A nanobody against a Microviridae DNA binding protein

We started from a nanobody of 112 residues, modelled against a DNA binding protein from an unclassified member of the Microviridae. Every structure and outcome here came from computation, and none from measurement.

The target sequence, possibly a single domain: MRTNIFSVYDSKALCYGVPFFMATVGAAVRAFQDVANDVNSVINRHPMDFVLYKIGEFDDEKGIVESLQPFISLGHGGDFVKPVSGVLKMTEGVK

The starting binder: EVQLVESGGGLVQAGGSLRLSCVASGIIFSTDFMAWYRQPPGNERDWVATIGERVKVYADSVKGRFTVSRDNAKNTLYLQMNSLEPEDTATYYCWDDDNEIWGQGTLVTVSS

Predicted starting complex, target first:
């Protein structure tokens, strides 16, 4: 079985976060979307700073991690943040 | 009961095009993440493309040649495959991330 490996790139810190595993690309994108819409997350506060990448795969029969080059961009945090209803509801997003 | 049924596979010459369809019954596509996978003969199932509400993402091997789309009113997921190569020969499967179900597959054979 092959498992996907992902990381969130922080464009301000210029580093990739701790890799994590998901069974599907869709599962990783859904999880990233949920975090981007969580008002307590750094991704919600700075959505254009973070990019979700697929960076590799793990083969559980061989015990091998295979890195992708280049990484596959799955989107910025800002691509997934849902619009706030109403005009000028910016007070929650100003801080 | 939820079922995914793929269709549109067949024999095509290299450089040709095919459009695959995946029709869902017993589920609503609304905001679900859906995907296409393929299994070449004698190999493991490989990810091809994923579609969500606001995103489409592709494996590098198919970028620029394949397009995933869906029609939620018809509960149908599509894969438009252009500029087909013999390496695209595989059984293509539809996958529903939310319900975690596979379709039965449709065979695509690309001859040189």
């Amino acid at each position: 079985m092959r498992t996907n490996i992902f990381s969130v790139y922080d464009s301000k810190a210029l580093c990739y976060g701790v890799p994590f595993f998901m069974a599907t690309v869709g599962a990783a994108v859904r999880a990233f979307q949920d975090v981007a819409n969580d008002v307590n997350s750094v991704i919600n506060r700075h959505p254009m700073d973070f990019v979700l990448y697929k960076i590799g795969e793990f083969d559980d029969e061989k015990g091998i991690v295979e890195s992708l080059q280049p990484f596959i961009s799955l989107g910025h945090g800002g691509d997934f943040v849902k619009p706030v209803s109403g005009v000028l509801k910016m007070t929650e997003g100003v801080k | 009961e939820v079922q995914l049924v793929e269709s549109g596979g067949g024999l095509v010459q290299a450089g040709g095009s095919l459009r695959l369809s995946c029709v869902a019954s017993g589920i609503i596509f609304s905001t679900d993440f859906m995907a296409w996978y393929r299994q070449p003969p004698g190999n493991e199932r490989d990810w091809v493309a994923t579609i969500g509400e606001r995103v489409k993402v592709y494996a590098d091997s198919v970028k620029g040649r394949f397009t995933v789309s869906r029609d939620n009113a018809k509960n149908t997921l599509y894969l438009q495959m252009n500029s087909l190569e013999p390496e695209d020969t595989a059984t293509y499967y539809c996958w529903d991330d939310d319900n975690e179900i596979w379709g039965q597959g449709t065979l695509v054979t690309v001859s040189s």

Residues are numbered sequentially along each chain, not by an antibody scheme. The binder sat across a target helix, with Phe33 of CDR1 against Gly26, Val29 and Arg30, and framework Trp47 against Val25. From CDR3, Trp95 and Asp97 met the target's Thr24, while Asp98 paired with its Arg30. From CDR2, Arg54 hydrogen-bonded to the backbone of the target's Phe80, Val55 lay against that residue, and Val57 reached Leu74. In the framework, Asp60 rested on the target's Ile72, and Glu44 lay near its like-charged Glu61.

We will compare each candidate with the best design up to that point, called the reference.

1. In the candidate with Tyr58→Phe, Asp97→Pro and Asp98→Asn, the predicted interaction was weakened, and no reliable pose emerged. Tyr58 had only grazed the target's Ile72, but Asp97 had hydrogen-bonded to its Thr24 and Asp98 had paired with its Arg30. Proline's side chain cannot make that hydrogen bond, though any of the changes could have contributed. The starting design remained the reference.

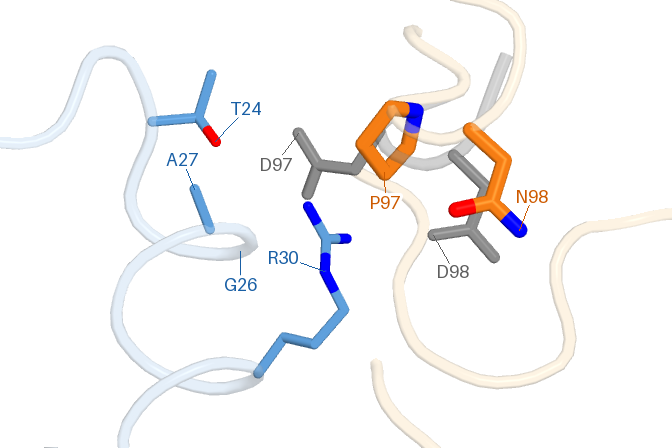
Asp97→Pro and Asp98→Asn laid onto the earlier pose near Thr24 and Arg30, with old side chains gray, new ones orange and target residues blue. Throughout, dashed lines are the polar contacts of just the one model drawn; only those that persist from model to model count as bonds in the text.

2. The Asp97→Glu candidate was predicted to engage the target more strongly than the reference. Glutamate kept the hydrogen bond to the target's Thr24 and the contact with Gly26, and it also reached Ala27. The extra methylene probably let the acid settle better at the start of the helix, where backbone amides tend to welcome negative charge. This became the reference.

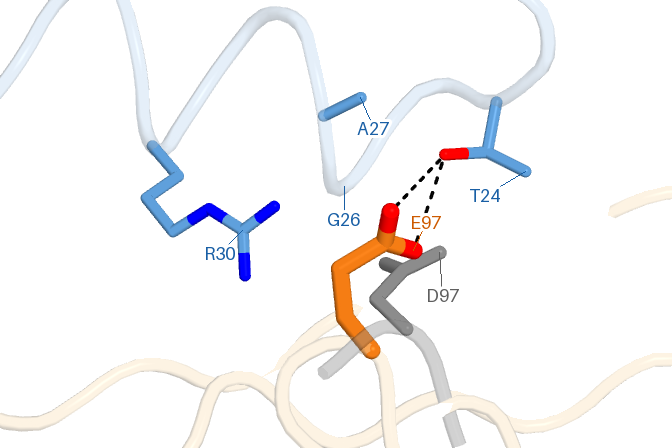
Asp97→Glu beside the target's Thr24, Gly26 and Ala27.

3. Next, Arg54→Ile raised predicted binding. In the reference, this CDR2 arginine had lain against the target's Lys82 and Pro83, whereas isoleucine lay against Phe80 and Lys82. A compact, branched hydrocarbon plausibly suited the aromatic ring and the lysine's stem, and it removed a positive charge from beside another. The change was carried forward.

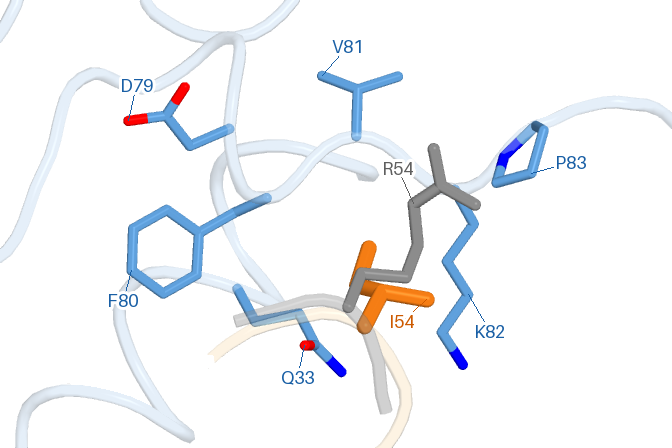
Arg54→Ile near the target's Phe80, Lys82 and Pro83.

4. By the model's reckoning, the candidate combining Ile28→Asp, Phe29→Ile and Phe33→Trp in CDR1 was a stronger binder than the reference. Positions 28 and 29 made no lasting contact before or after. Trp33 covered the target's Val29, Arg30 and Gln33, as phenylalanine had, while the binder's Glu97 lost a hydrogen bond to the backbone of Ala27. These contacts alone did not explain the gain. All three changes entered the reference.

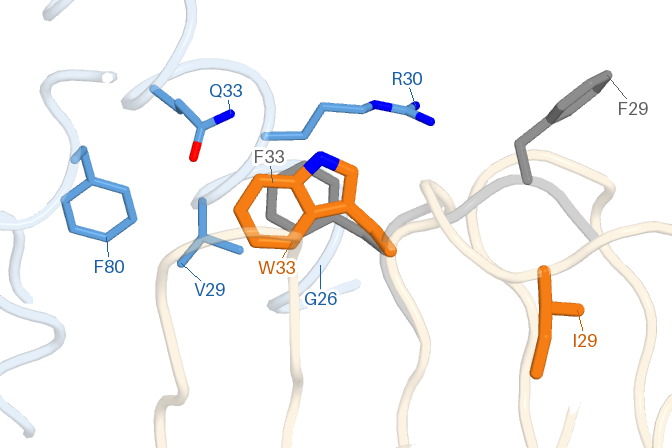
Phe33→Trp and Phe29→Ile, with the target's Val29, Arg30 and Gln33.

5. With Trp33→Phe, the binder was expected to bind less avidly than the reference. Phenylalanine still met the target's Val29, Arg30 and Gln33, although the binder's Asp60 left Ile72. This reversal isolated position 33 and showed that tryptophan mattered, presumably because its broader ring covered the helix more fully. Trp33 stayed.

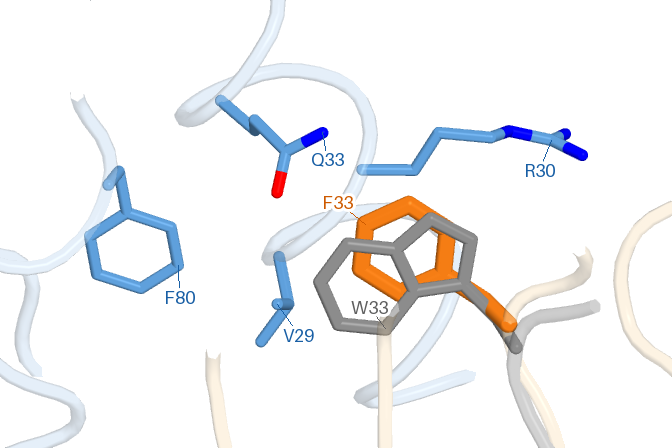
Trp33→Phe against the target's Val29, Arg30 and Gln33.

6. After Thr50→Asn, predicted affinity was essentially unchanged. This CDR2 threonine had brushed the target's Val25, Gly26 and Val29, and asparagine brushed Val25 and Gly26. Neither seemed close enough to contribute much, and the reference stood.

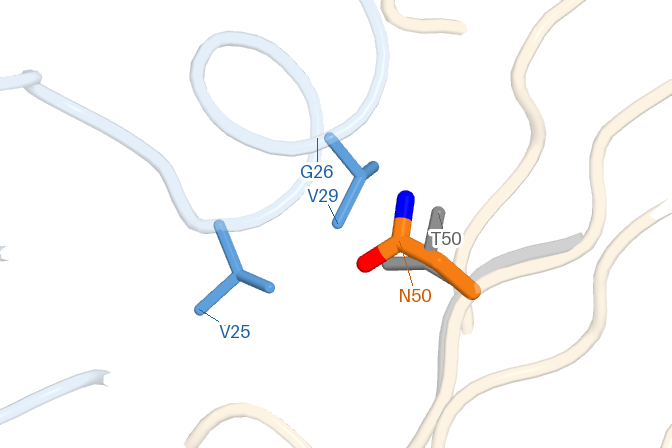
Thr50→Asn near the target's Val25, Gly26 and Val29.

7. With Ile54→Asn, Glu97→Tyr and Asp98→Gln together, the modelled interaction was greatly weakened, and the binder could not be placed with confidence. The changes put a polar group where isoleucine had met the target's Phe80, and removed the acids facing its Thr24 and Arg30. We could not apportion the loss among them, and none was kept.

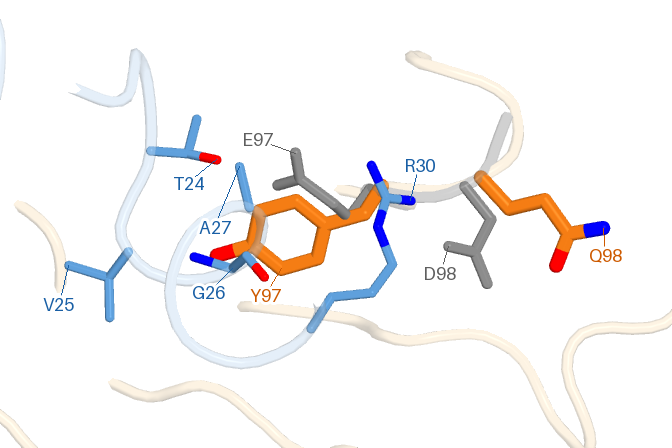
Glu97→Tyr and Asp98→Gln laid onto the earlier pose, near the target's Thr24, Ala27 and Arg30.

8. The Val55→Phe candidate was predicted to engage the target far less strongly than the reference. Valine, in CDR2, had nestled against the target's Phe80. Phenylalanine is hydrophobic too, so its bulk may have been the trouble, but without a trustworthy pose that remained a guess. Val55 was retained.

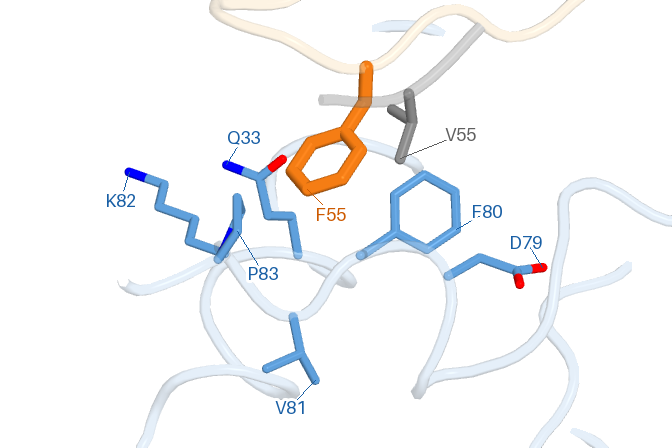
Val55→Phe with the target's Gln33, Asp79 and Phe80.

9. Together, Thr50→Ile, Ile54→Met and Asp98→Asn lowered predicted binding. Ile50 made firmer contact with the target's Val25 and Gly26, and Asn98 hydrogen-bonded to Arg30 in place of the salt bridge. Met54 lay on Lys82 and Pro83, giving up Phe80, which the binder's Val57 now touched. The binder also lost Asp60's contact with Ile72 and a salt bridge from its Glu53 to the target's Lys82. No single change could be blamed, and the reference held.

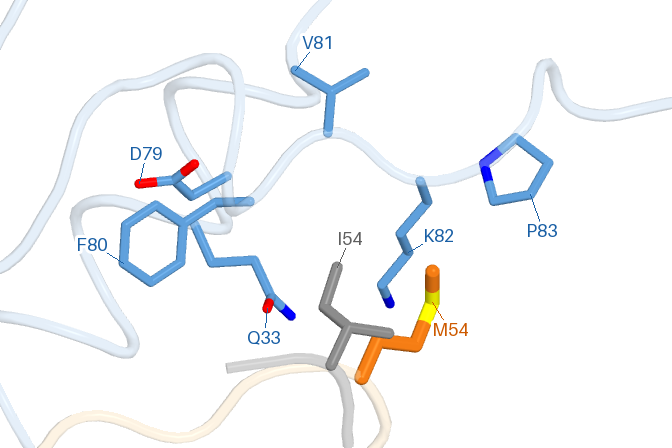
Ile54→Met near the target's Phe80, Lys82 and Pro83.

10. The model judged Glu97→Gln a much weaker binder than the reference. Glutamine kept contact with the target's Gly26 but lost Ala27 and the hydrogen bond to Thr24. Elsewhere, the binder's Ile54, Val57 and Lys63 gained contacts with Gln33, Val29 and the Ser73 backbone respectively, while its Glu53 parted from Lys82. Since glutamine is nearly the same shape as glutamate, the charge itself probably mattered. Glu97 stayed.

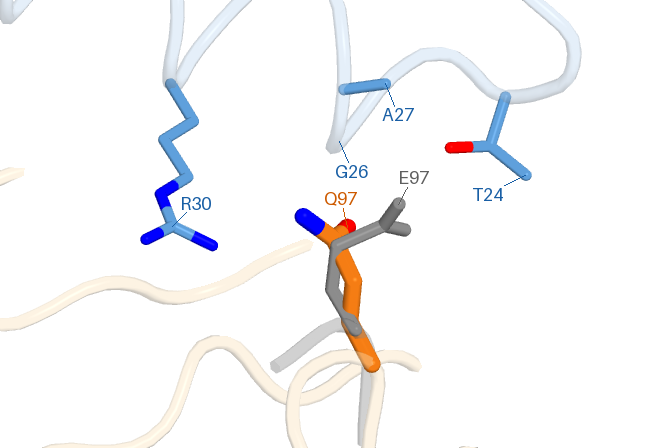
Glu97→Gln beside the target's Thr24, Gly26 and Ala27.

11. With Glu53→Arg, the binder was expected to bind far less avidly than the reference, and it found no convincing pose. This CDR2 glutamate had formed the salt bridge with the target's Lys82. Reversing the charge likely turned attraction into repulsion, and the change was dropped.

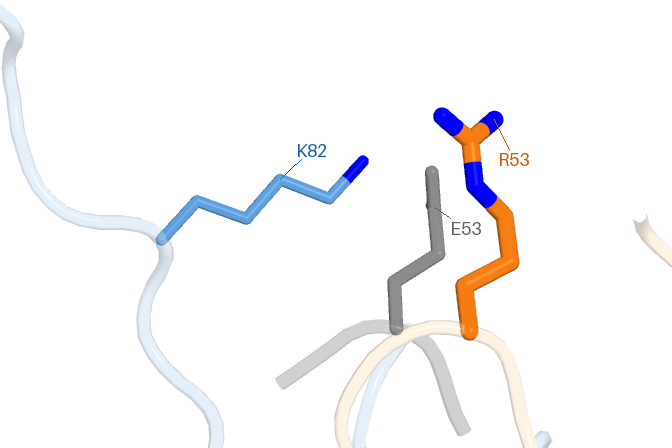
Glu53→Arg with the target's Lys82.

12. After Ile54→Arg, predicted affinity was sharply reduced. Isoleucine had rested on the target's Phe80 and Lys82, whereas arginine only skimmed Lys82 and Pro83. The neighbouring Glu53 lost its salt bridge as well. This agreed with the third candidate, suggesting again that a long, positive side chain fitted poorly beside the lysine. Ile54 remained.

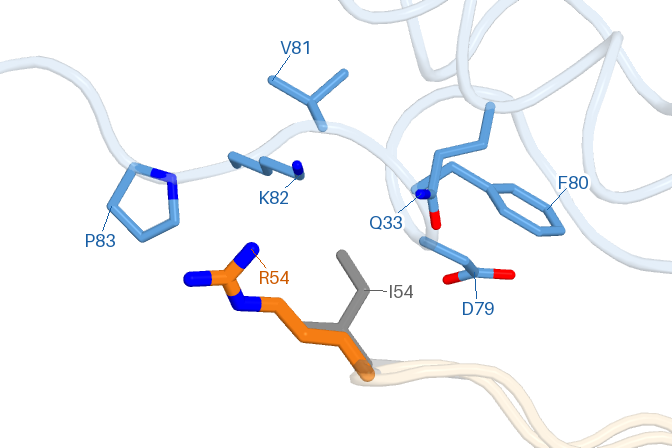
Ile54→Arg near the target's Phe80, Lys82 and Pro83.

13. In the Trp33→Ser candidate, the computed interaction was severely weakened. Serine gave up the target's Val29, Arg30 and Gln33 and hardly reached Gly26. New contacts from the binder's Ile54 to Val81, and from Val55 to Asp79, did not compensate. The order of tryptophan, phenylalanine and serine suggested that this position rewarded a broad ring, and the reference kept its tryptophan.

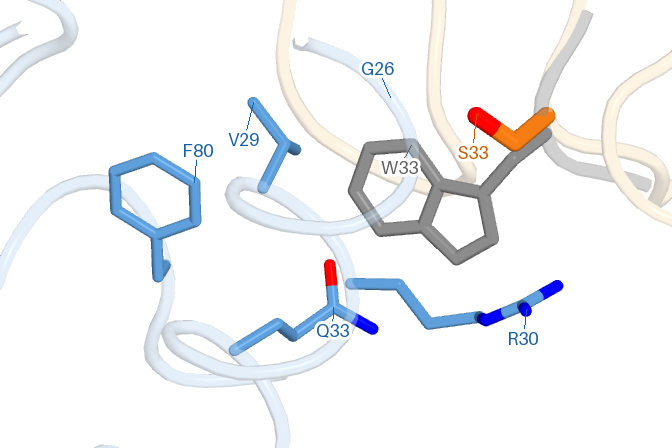
Trp33→Ser facing the target's Gly26, Val29, Arg30 and Gln33.

14. The candidate with Trp33→Phe, Val55→Leu and Val57→Ala was predicted to engage the target far less strongly than the reference, and its placement was uncertain. The original residues had met the target's helix, Phe80 and Leu74 respectively. Phe33 alone had already cost something, and altering both valines probably disturbed the hydrophobic fit further, though we could not separate their effects. Nothing was carried forward.

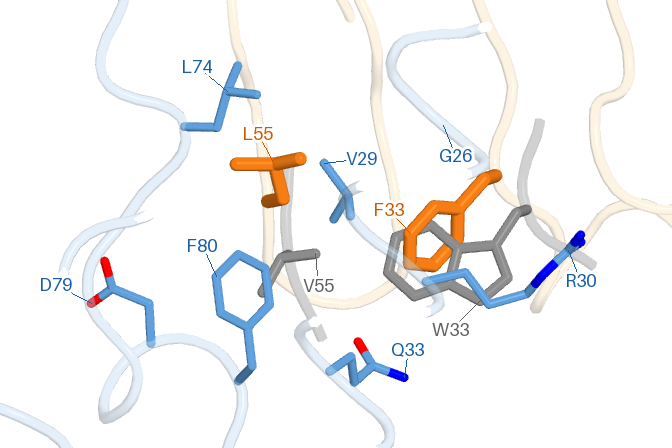
Trp33→Phe and Val55→Leu, with the target's Val29, Arg30, Leu74 and Phe80.

15. In combination, Val55→Thr, Tyr58→Phe and Glu97→Met lowered predicted binding, and the binder took a different pose. Thr55 left the target's Phe80 to hydrogen-bond with Gln33, and Phe58 grazed Asp79 where tyrosine had grazed Ile72. Met97 lacked the bond to Thr24, instead touching Val25 and Val29 and making backbone hydrogen bonds with Val25 and Gly26. With the whole binder moved, these contacts said little about individual changes. The reference stood.

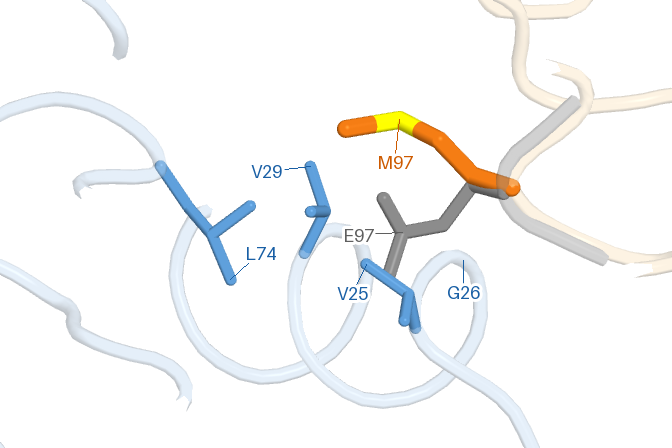
Glu97→Met near the target's Val25, Gly26 and Val29, with the old binder laid onto the new pose.

16. By the model's reckoning, Asp98→Asn alone gave about as good a binder as the reference. The salt bridge to the target's Arg30 dwindled to a glancing contact, so that pairing apparently contributed little, perhaps because water competes well for such charges. Asp98 was left in place.

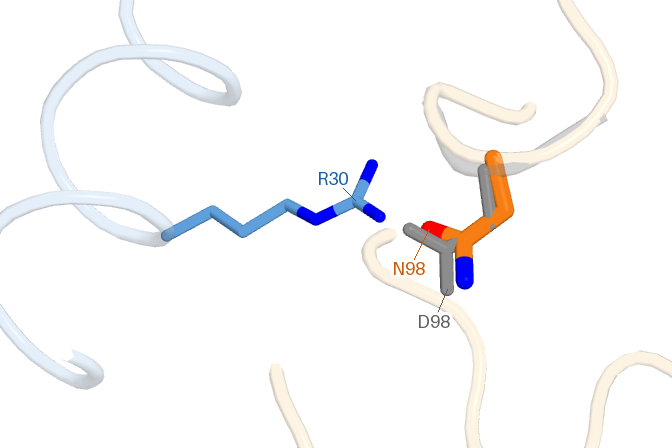
Asp98→Asn with the target's Arg30.

17. With Thr50→Ile alone, the binder was expected to bind about as avidly as the reference. Isoleucine pressed on the target's Val25 and Gly26, which threonine had only brushed. The binder's Ile54 gained Gln33 while its Asp60 lost Ile72, and the reference was not replaced. With Ile50 and Asn98 each neutral alone, Met54 became the likeliest cause of the ninth candidate's loss, although the combination could have mattered.

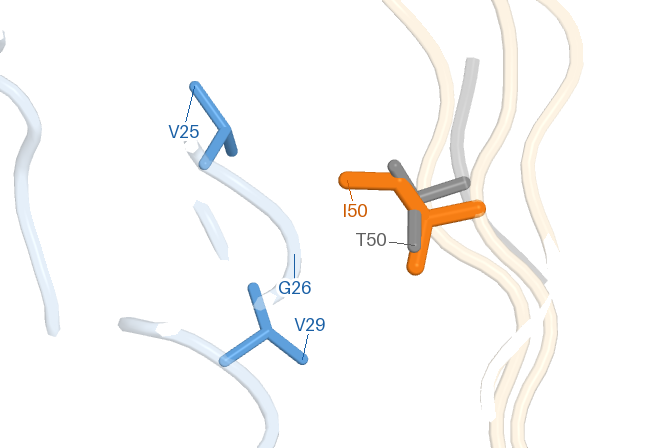
Thr50→Ile near the target's Val25, Gly26 and Val29.

18. After Val55→Gly, Tyr58→Arg and Asp98→Leu, predicted affinity was greatly reduced, with no dependable pose. Glycine removed the side chain that had met the target's Phe80, arginine brought a charge near its Ile72, and leucine could not pair with its Arg30. Losing the valine was a plausible cause, but not an isolated one. All three were discarded.

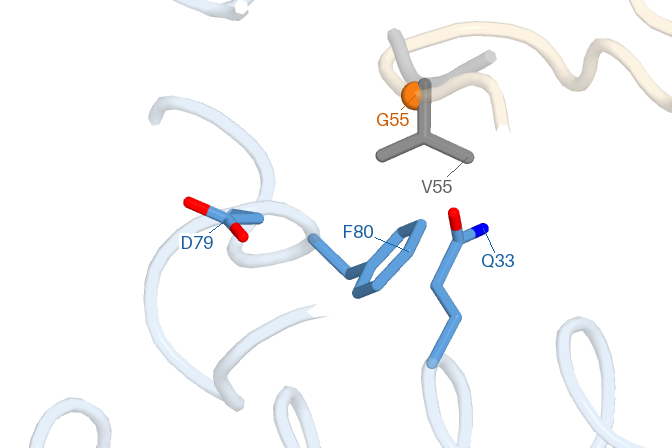
Val55→Gly with the target's Gln33, Asp79 and Phe80.

19. In the candidate with Thr50→Ile, Ile54→Val and Asp98→Trp, the predicted interaction was much weakened. Ile50 again lay on the target's Val25 and Gly26, but Val54 left Phe80 and Lys82 and scarcely reached Gln33, while Trp98 only skimmed Arg30. The binder's Asp60 lost Ile72, and its Glu97 lost Gly26. Since Ile50 alone was neutral, the shorter valine, the bulky tryptophan or both were probably responsible. The reference stayed.

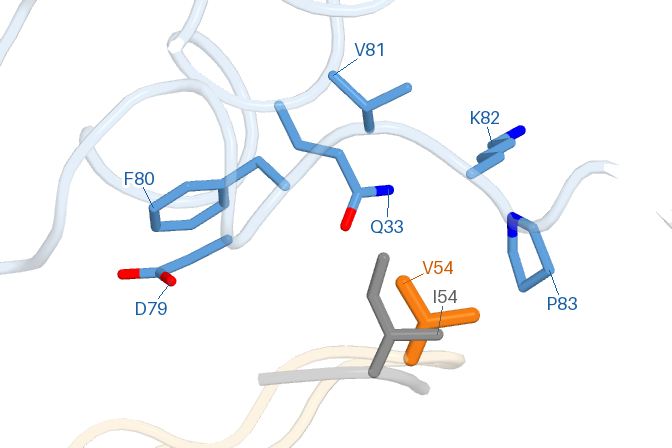
Ile54→Val near the target's Gln33, Phe80 and Lys82.

The best design overall was the fourth candidate, carrying Ile28→Asp, Phe29→Ile, Phe33→Trp, Arg54→Ile and Asp97→Glu. It was predicted to bind far better than the start, with a confidently modelled interface.

Its sequence: EVQLVESGGGLVQAGGSLRLSCVASGIDISTDWMAWYRQPPGNERDWVATIGEIVKVYADSVKGRFTVSRDNAKNTLYLQMNSLEPEDTATYYCWDEDNEIWGQGTLVTVSS

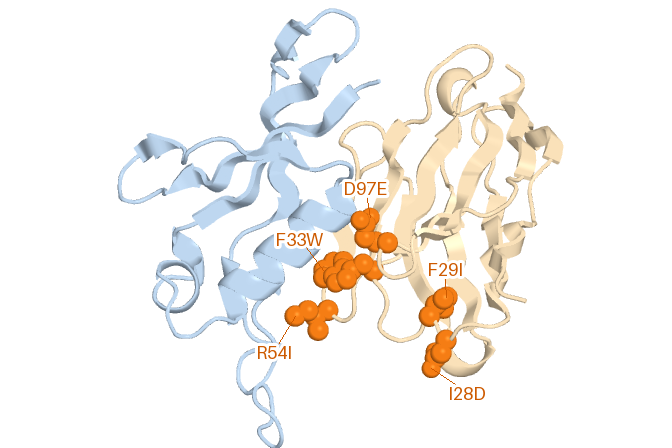
The whole final complex, with the target pale blue, the binder pale orange and side chains that differ from the start as orange spheres.

So what did this target want from a binder? Along its helix, the predictions favored a broad aromatic ring at binder position 33, with tryptophan covering Val29, Arg30 and Gln33. At the start of that helix they favored an acid at position 97, with glutamate long enough to reach Ala27 while bonding to Thr24. Around the target's Phe80 and Lys82, they favored branched hydrophobic side chains, Ile54 and Val55, next to the negative charge of Glu53.

The binder's Trp47 and Val57 completed the modelled interface on the target's Val25 and Leu74, although neither was tested alone. Position 50 accepted asparagine or isoleucine, and position 98 accepted asparagine, so an added contact or a salt bridge did not necessarily count for much. The predictions argued against positive charge at 53 or 54, a smaller side chain at 33, a bulky ring at 55, and loss of the acid at 97.